# Side-chain replacements in a nanobody against an archaeal Mrr domain protein

The target is the restriction endonuclease type IV Mrr domain-containing protein from a Thermoprotei archaeon.

Target sequence: MRDPANVSCGSELEEARDAVRRLLEGEGFKVELGGAVKGESGHEYKFDVVAWKKGRRICLDFAGPEKGTLLLAMAKALDVRDSDFLLLVRHAPSKLVEMLKGCKSFKAIPYEKLSDLLENLKSYLRSG

Starting nanobody, numbered sequentially along the chain: QVQLVESGGGLVQAGGSLRLSCGASGTDISIVLAGWYRQASGKQRELVASILILGETAYADSVKGRFTISRDNAKNTVYLQMNSLKPEDTAVYYCKALVFYRARFGFYWGQGTQVTVSS

Predicted structure:
Amino acid sequence: MRDPANVSCGSELEEARDAVRRLLEGEGFKVELGGAVKGESGHEYKFDVVAWKKGRRICLDFAGPEKGTLLLAMAKALDVRDSDFLLLVRHAPSKLVEMLKGCKSFKAIPYEKLSDLLENLKSYLRSG
Amino acid sequence: QVQLVESGGGLVQAGGSLRLSCGASGTDISIVLAGWYRQASGKQRELVASILILGETAYADSVKGRFTISRDNAKNTVYLQMNSLKPEDTAVYYCKALVFYRARFGFYWGQGTQVTVSS
Repeated sequence: MRDPANVSCGSELEEARDAVRRLLEGEGFKVELGGAVKGESGHEYKFDVVAWKKGRRICLDFAGPEKGTLLLAMAKALDVRDSDFLLLVRHAPSKLVEMLKGCKSFKAIPYEKLSDLLENLKSYLRSG
Repeated sequence: QVQLVESGGGLVQAGGSLRLSCGASGTDISIVLAGWYRQASGKQRELVASILILGETAYADSVKGRFTISRDNAKNTVYLQMNSLKPEDTAVYYCKALVFYRARFGFYWGQGTQVTVSS
């Protein structure tokens, strides 16, 4: 059991990745953590989670609210074709969420707690 | 509105080095993804090296260990350091970038710069 005072955002992220993996596997997806996907540019991108089911590919990244991190996620979404791209945004400021709603290349799923993330992701998977 | 300008090409002896630059015009520009591509006569354009806004790089196998892509965000410039050049590296080199500017994303190409490596 980890000391809560020493737990970093990285450890919390690992728990979130595992939980997302289990949810996707429960929905029938094959899941690859840290999977690589080649973009139209030729650049090979790593995603936190790559999942596929009967030709459908979903690429998921966790992102904090930092501009550089979010700009990178946008580049992935614009350069990687033929996949659903989900951006899982922790602690997203409302101004940033409004900016991301204008993007048609991917779905942003804001969250504060892991339980919120999992409910929102499950809703996305069932609607689409 | 955004322009990419390459420089640094030329004629160089095998074993030599060149440094290519790709500068992006404009204020408050973020180069989110940049790549160097090359096209040798009679061949398809191929990706040589690429770099992401947070610094992750990728290289074609044929240039690994000899070429280094880098960036200077303050100058809105991406560089390709080419060492241990071979005649097979002879090509027109193009910069391509995904740029975030004025709340919009766009892909841009430079005009190309010739690199000729003599044996």

All structures and binding outcomes here were predicted by computer, not measured.

## The CDR loops along the target's strand and helix

The first step combined L33R in CDR1 with I53L in CDR2, and the variant ranked far worse than the starting design. The binder's Leu33 had rested against His43 on a target strand, and its Ile53 against Leu71 and Leu72 on a target helix. The variant could not be placed reliably on the target, and neither replacement could be blamed individually. Both were dropped.

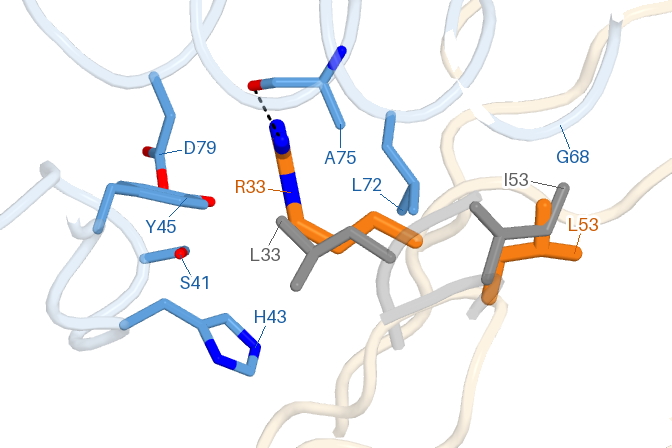
L33R and I53L near the target's His43, Leu72 and Asp79, with old side chains in gray, new ones in orange and target residues in blue. Only one of the repeated predictions is pictured each time, with dashes for its possible hydrogen bonds; the text goes by what most predictions agree on, which may be fewer bonds.

I53W came next and ranked level with the starting design. Tryptophan kept the contact with the target's Leu71 but gave up Leu72. Elsewhere, the binder's Leu33 moved from His43 toward Ser41 and Asp79, its Leu47 reached Ser41, and its Tyr37 lost a hydrogen bond to the Ser41 backbone. The large ring apparently fitted without offering a net gain, so Ile53 stayed.

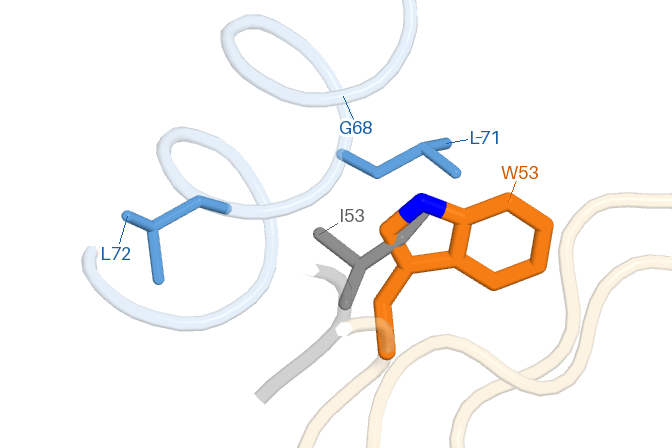
I53W beside the target's Gly68, Leu71 and Leu72.

With S30T in CDR1 and F105M in CDR3, the nanobody was predicted to bind better. Thr30, like the serine before it, only grazed the target's Leu71. Met105 covered the same helix residues as phenylalanine had: Leu71, Met74 and Leu78. The binder's Leu33, Tyr37 and Leu47 shifted as in the previous step. Flexible methionine may follow this nonpolar surface more closely than a rigid ring, but the two replacements were not separated. Together they formed the best design so far.

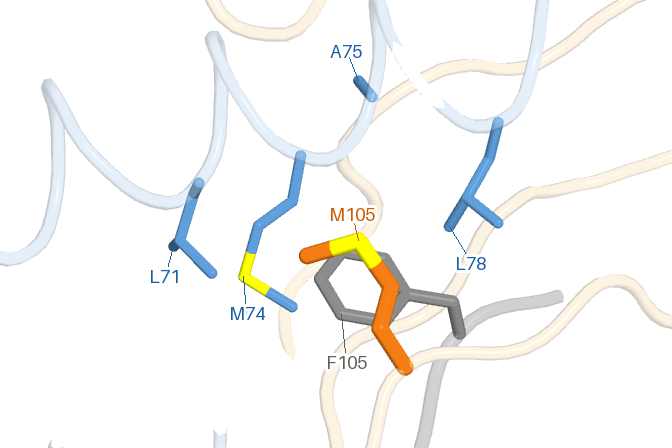
F105M against the target's Leu71, Met74, Ala75 and Leu78.

Adding L52A in CDR2 gave a design that ranked higher again, and it was kept. Leucine had lain against the target's His43, Tyr45 and Leu72, whereas alanine only brushed His43 and Leu72. However, the binder's Thr30 now settled onto Leu71, Leu33 returned to His43, and Tyr37 regained its hydrogen bond to Ser41, at the cost of the contacts Leu33 and Leu47 had recently picked up. Removing bulk may have let neighboring residues sit more favorably.

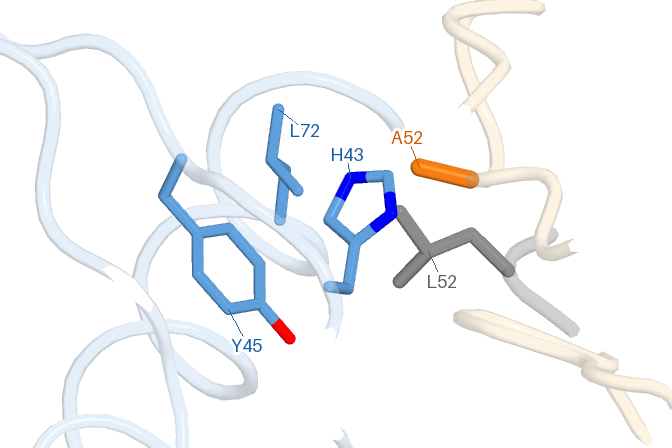
L52A next to the target's His43, Tyr45 and Leu72.

## The face of the target helix

M105K scored below the best design so far. Methionine had spanned the target's Leu71, Met74, Ala75 and Leu78, but lysine held only Leu78. The binder's Phe100 reached Leu78 too, while Thr30 slipped off Leu71. Although both side chains are long and flexible, lysine ends in a charge that prefers water, which probably drew it away from this nonpolar patch. Met105 remained.

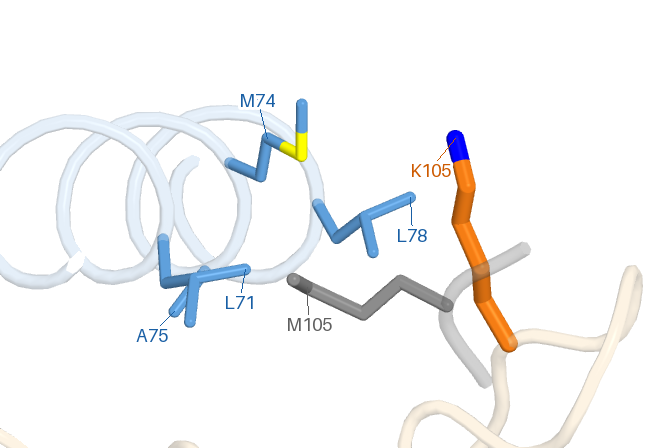
M105K beside the target's Leu71, Met74, Ala75 and Leu78.

The replacement L54V in CDR2 was predicted to be highly damaging and was discarded. Leucine had touched both Gly68 and Leu72 of the target, and valine retained only Leu72. Glycine has no side chain, so a partner must reach in toward the helix backbone to pack there. Valine was probably too short to do so.

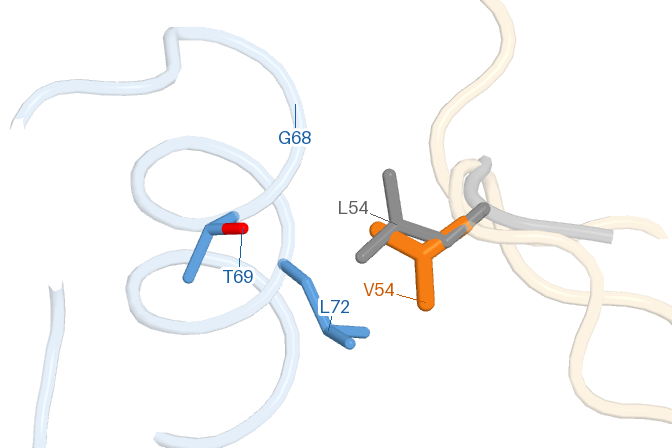
L54V near the target's Gly68, Thr69 and Leu72.

## Between Ser41, His43 and Leu71

Pairing S50N in CDR2 with F107L in CDR3 produced a variant that ranked far lower, and neither was retained. The binder's Ser50 had hydrogen-bonded to the target's His43, while Phe107 had leaned on Ser41 in the adjoining loop. No dependable bound structure emerged, so this step could not show which change mattered.

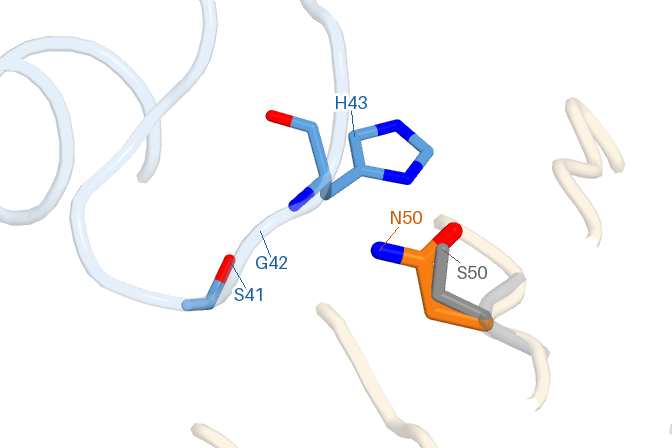
S50N laid onto the earlier design's pose, near the target's Ser41, Gly42 and His43.

T30V was predicted to be tolerated, with essentially no change in rank. Valine has nearly the shape of threonine, with a methyl in place of the hydroxyl, and both rested on the target's Leu71. The hydroxyl therefore seemed to contribute little. Thr30 was left in place.

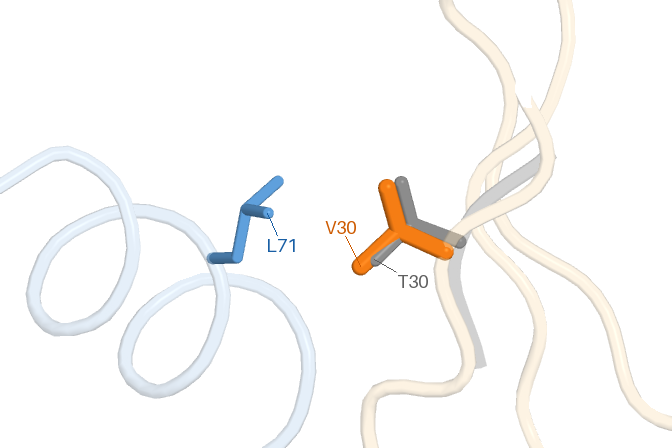
T30V beside the target's Leu71.

The double CDR1 replacement V32Y and L33Y scored far below the best design so far and was set aside. The binder's Val32 had contacted the target's Leu71, and Leu33 had contacted His43. With tyrosines at both positions, the binding arrangement became too uncertain to read. Adjacent aromatic rings may have overcrowded the interface, though either one could have been responsible.

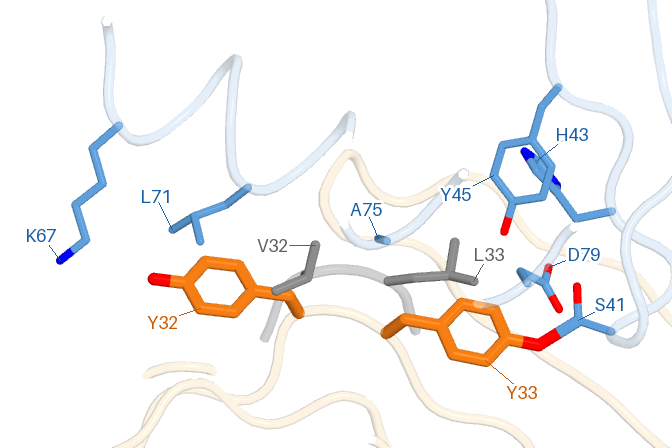
V32Y and L33Y among the target's His43, Tyr45, Leu71, Ala75 and Asp79.

Tried alone, I53L was predicted to bind much worse, so isoleucine stayed. It had nestled against the target's Gly68, Leu71 and Leu72, while the leucine variant yielded no trustworthy complex. These isomers differ only in where they branch, which suggests a sensitivity to shape. Still, tryptophan had been tolerated here in the starting design, and the contacts did not explain the contrast. This replacement might have been enough to account for the first step's result.

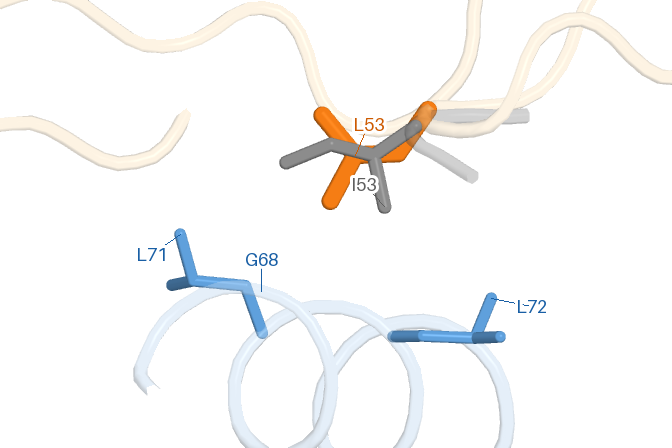
I53L against the target's Gly68, Leu71 and Leu72.

S50N on its own also ranked far worse and was not adopted. Asparagine packed against the target's His43 and hydrogen-bonded to it, just as serine had, so the contacts left the drop unexplained. The larger amide may have fitted awkwardly where a small hydroxyl sufficed. Preserving a hydrogen bond did not guarantee preserving the predicted affinity.

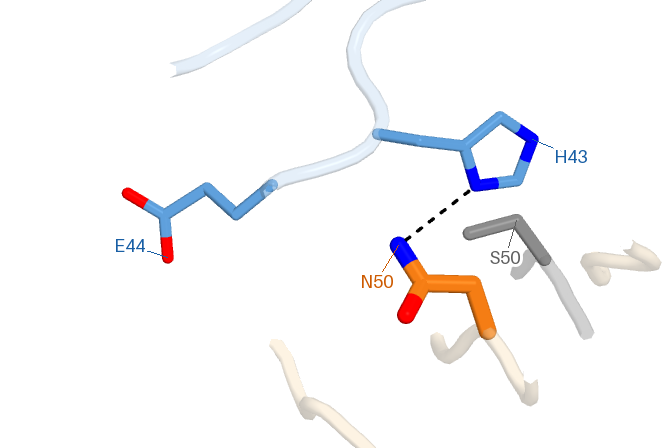
S50N next to the target's His43 and Glu44.

For L33D, the prediction was much weaker binding, and Leu33 was retained. Leucine had offered a nonpolar surface to the target's His43, whereas the aspartate variant had no reliable placement. Burying a carboxylate is costly, and the target's nearby Asp79 could have repelled it, although both explanations remained inferences.

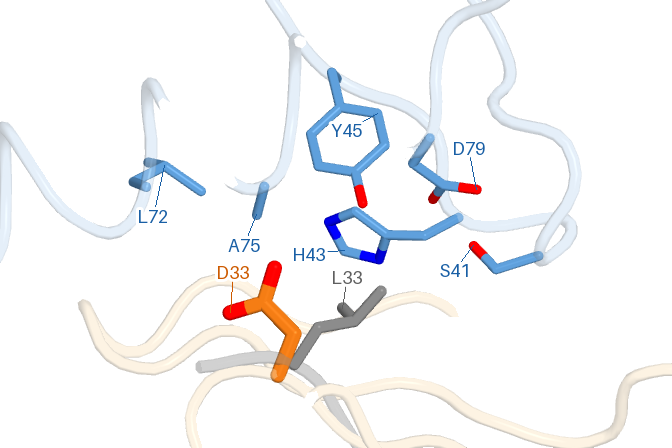
L33D laid onto the earlier design's pose, near the target's Ser41, His43 and Asp79.

## CDR3 and the target strand

F100Y in CDR3 ranked about even with the best design so far. Phenylalanine had touched the target's Leu71 and Met74, and tyrosine kept only Leu71. The ring seemed to supply the useful packing, with the added hydroxyl forming no hydrogen bond to the target. Phe100 was carried forward.

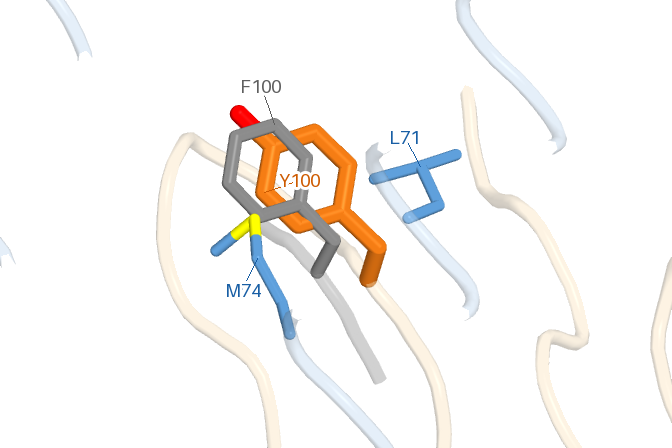
F100Y beside the target's Leu71 and Met74.

A58N in CDR2 was predicted to be advantageous and became part of the best design so far. Alanine had scarcely reached the target's His43. Asparagine hydrogen-bonded to His43 and to the backbone of Glu44, and also packed against Glu44. An amide can both donate and accept hydrogen bonds, which suits the exposed backbone of a strand, and these new interactions probably explained the gain.

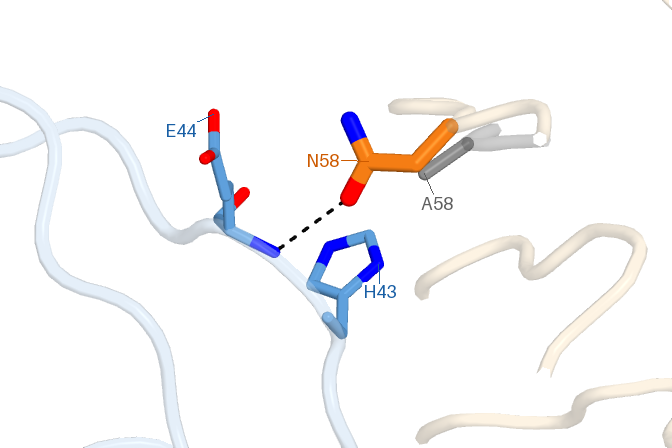
A58N alongside the target's His43 and Glu44.

Combining S50N with F107W gave a variant that scored below the Asn58 design, and both were rejected. Asn50 again kept serine's interactions with the target's His43. Trp107 extended phenylalanine's reach from Ser41 to Asp79, while the binder's Phe100 lost Met74. The decline was milder than for S50N alone, but Asn58 was now present too, so tryptophan could not be credited with softening it.

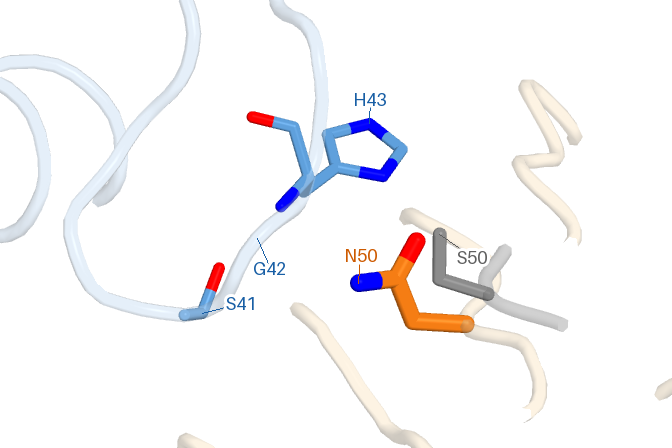
S50N near the target's Ser41, Gly42 and His43.

## The whole interface

The best design overall carried S30T, L52A, A58N and F105M. It was predicted to bind far better than the starting nanobody, and its interface was modelled with confidence.

Final sequence: QVQLVESGGGLVQAGGSLRLSCGASGTDITIVLAGWYRQASGKQRELVASIAILGETNYADSVKGRFTISRDNAKNTVYLQMNSLKPEDTAVYYCKALVFYRARMGFYWGQGTQVTVSS

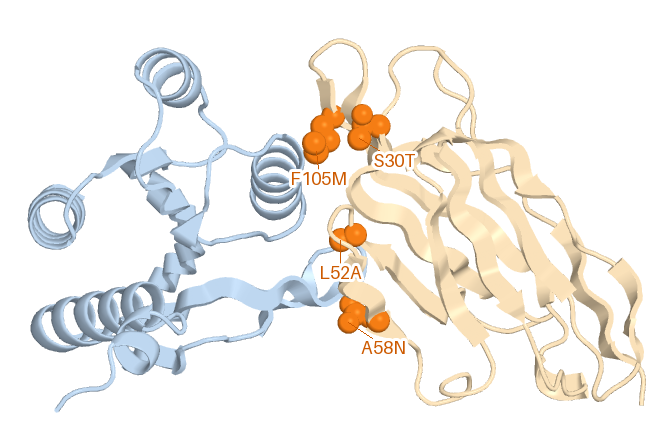
The final complex, with the target in pale blue, the binder in pale orange and side chains that differ from the start as orange spheres.

On the target helix, the predictions favored nonpolar side chains of suitable shape. The binder's Thr30, Val32, Ile53 and Phe100 gathered around Leu71, Ile53 and Leu54 covered Leu72, and Leu54 reached Gly68. Leu98 and Met105 met Ala75, with Phe100 and Met105 on Met74. Valine at 30, tryptophan at 53 and tyrosine at 100 were tolerated without benefit.

Along the target strand and its loop, the predictions favored well-placed hydrogen bonds: the binder's small Ser50 to His43, Asn58 to His43 and the Glu44 backbone, and framework Tyr37 to the Ser41 backbone. Leu33, Leu47 and Phe107 added packing on His43, Gly42 and Ser41, respectively, and small alanine was preferred to leucine at position 52.

The predictions argued against aspartate at 33, lysine at 105, asparagine at 50, leucine at 53 and the shorter valine at 54. Tyrosines at both 32 and 33 were also disfavored, while arginine at 33 and replacements at 107 were seen only alongside changes that were damaging by themselves.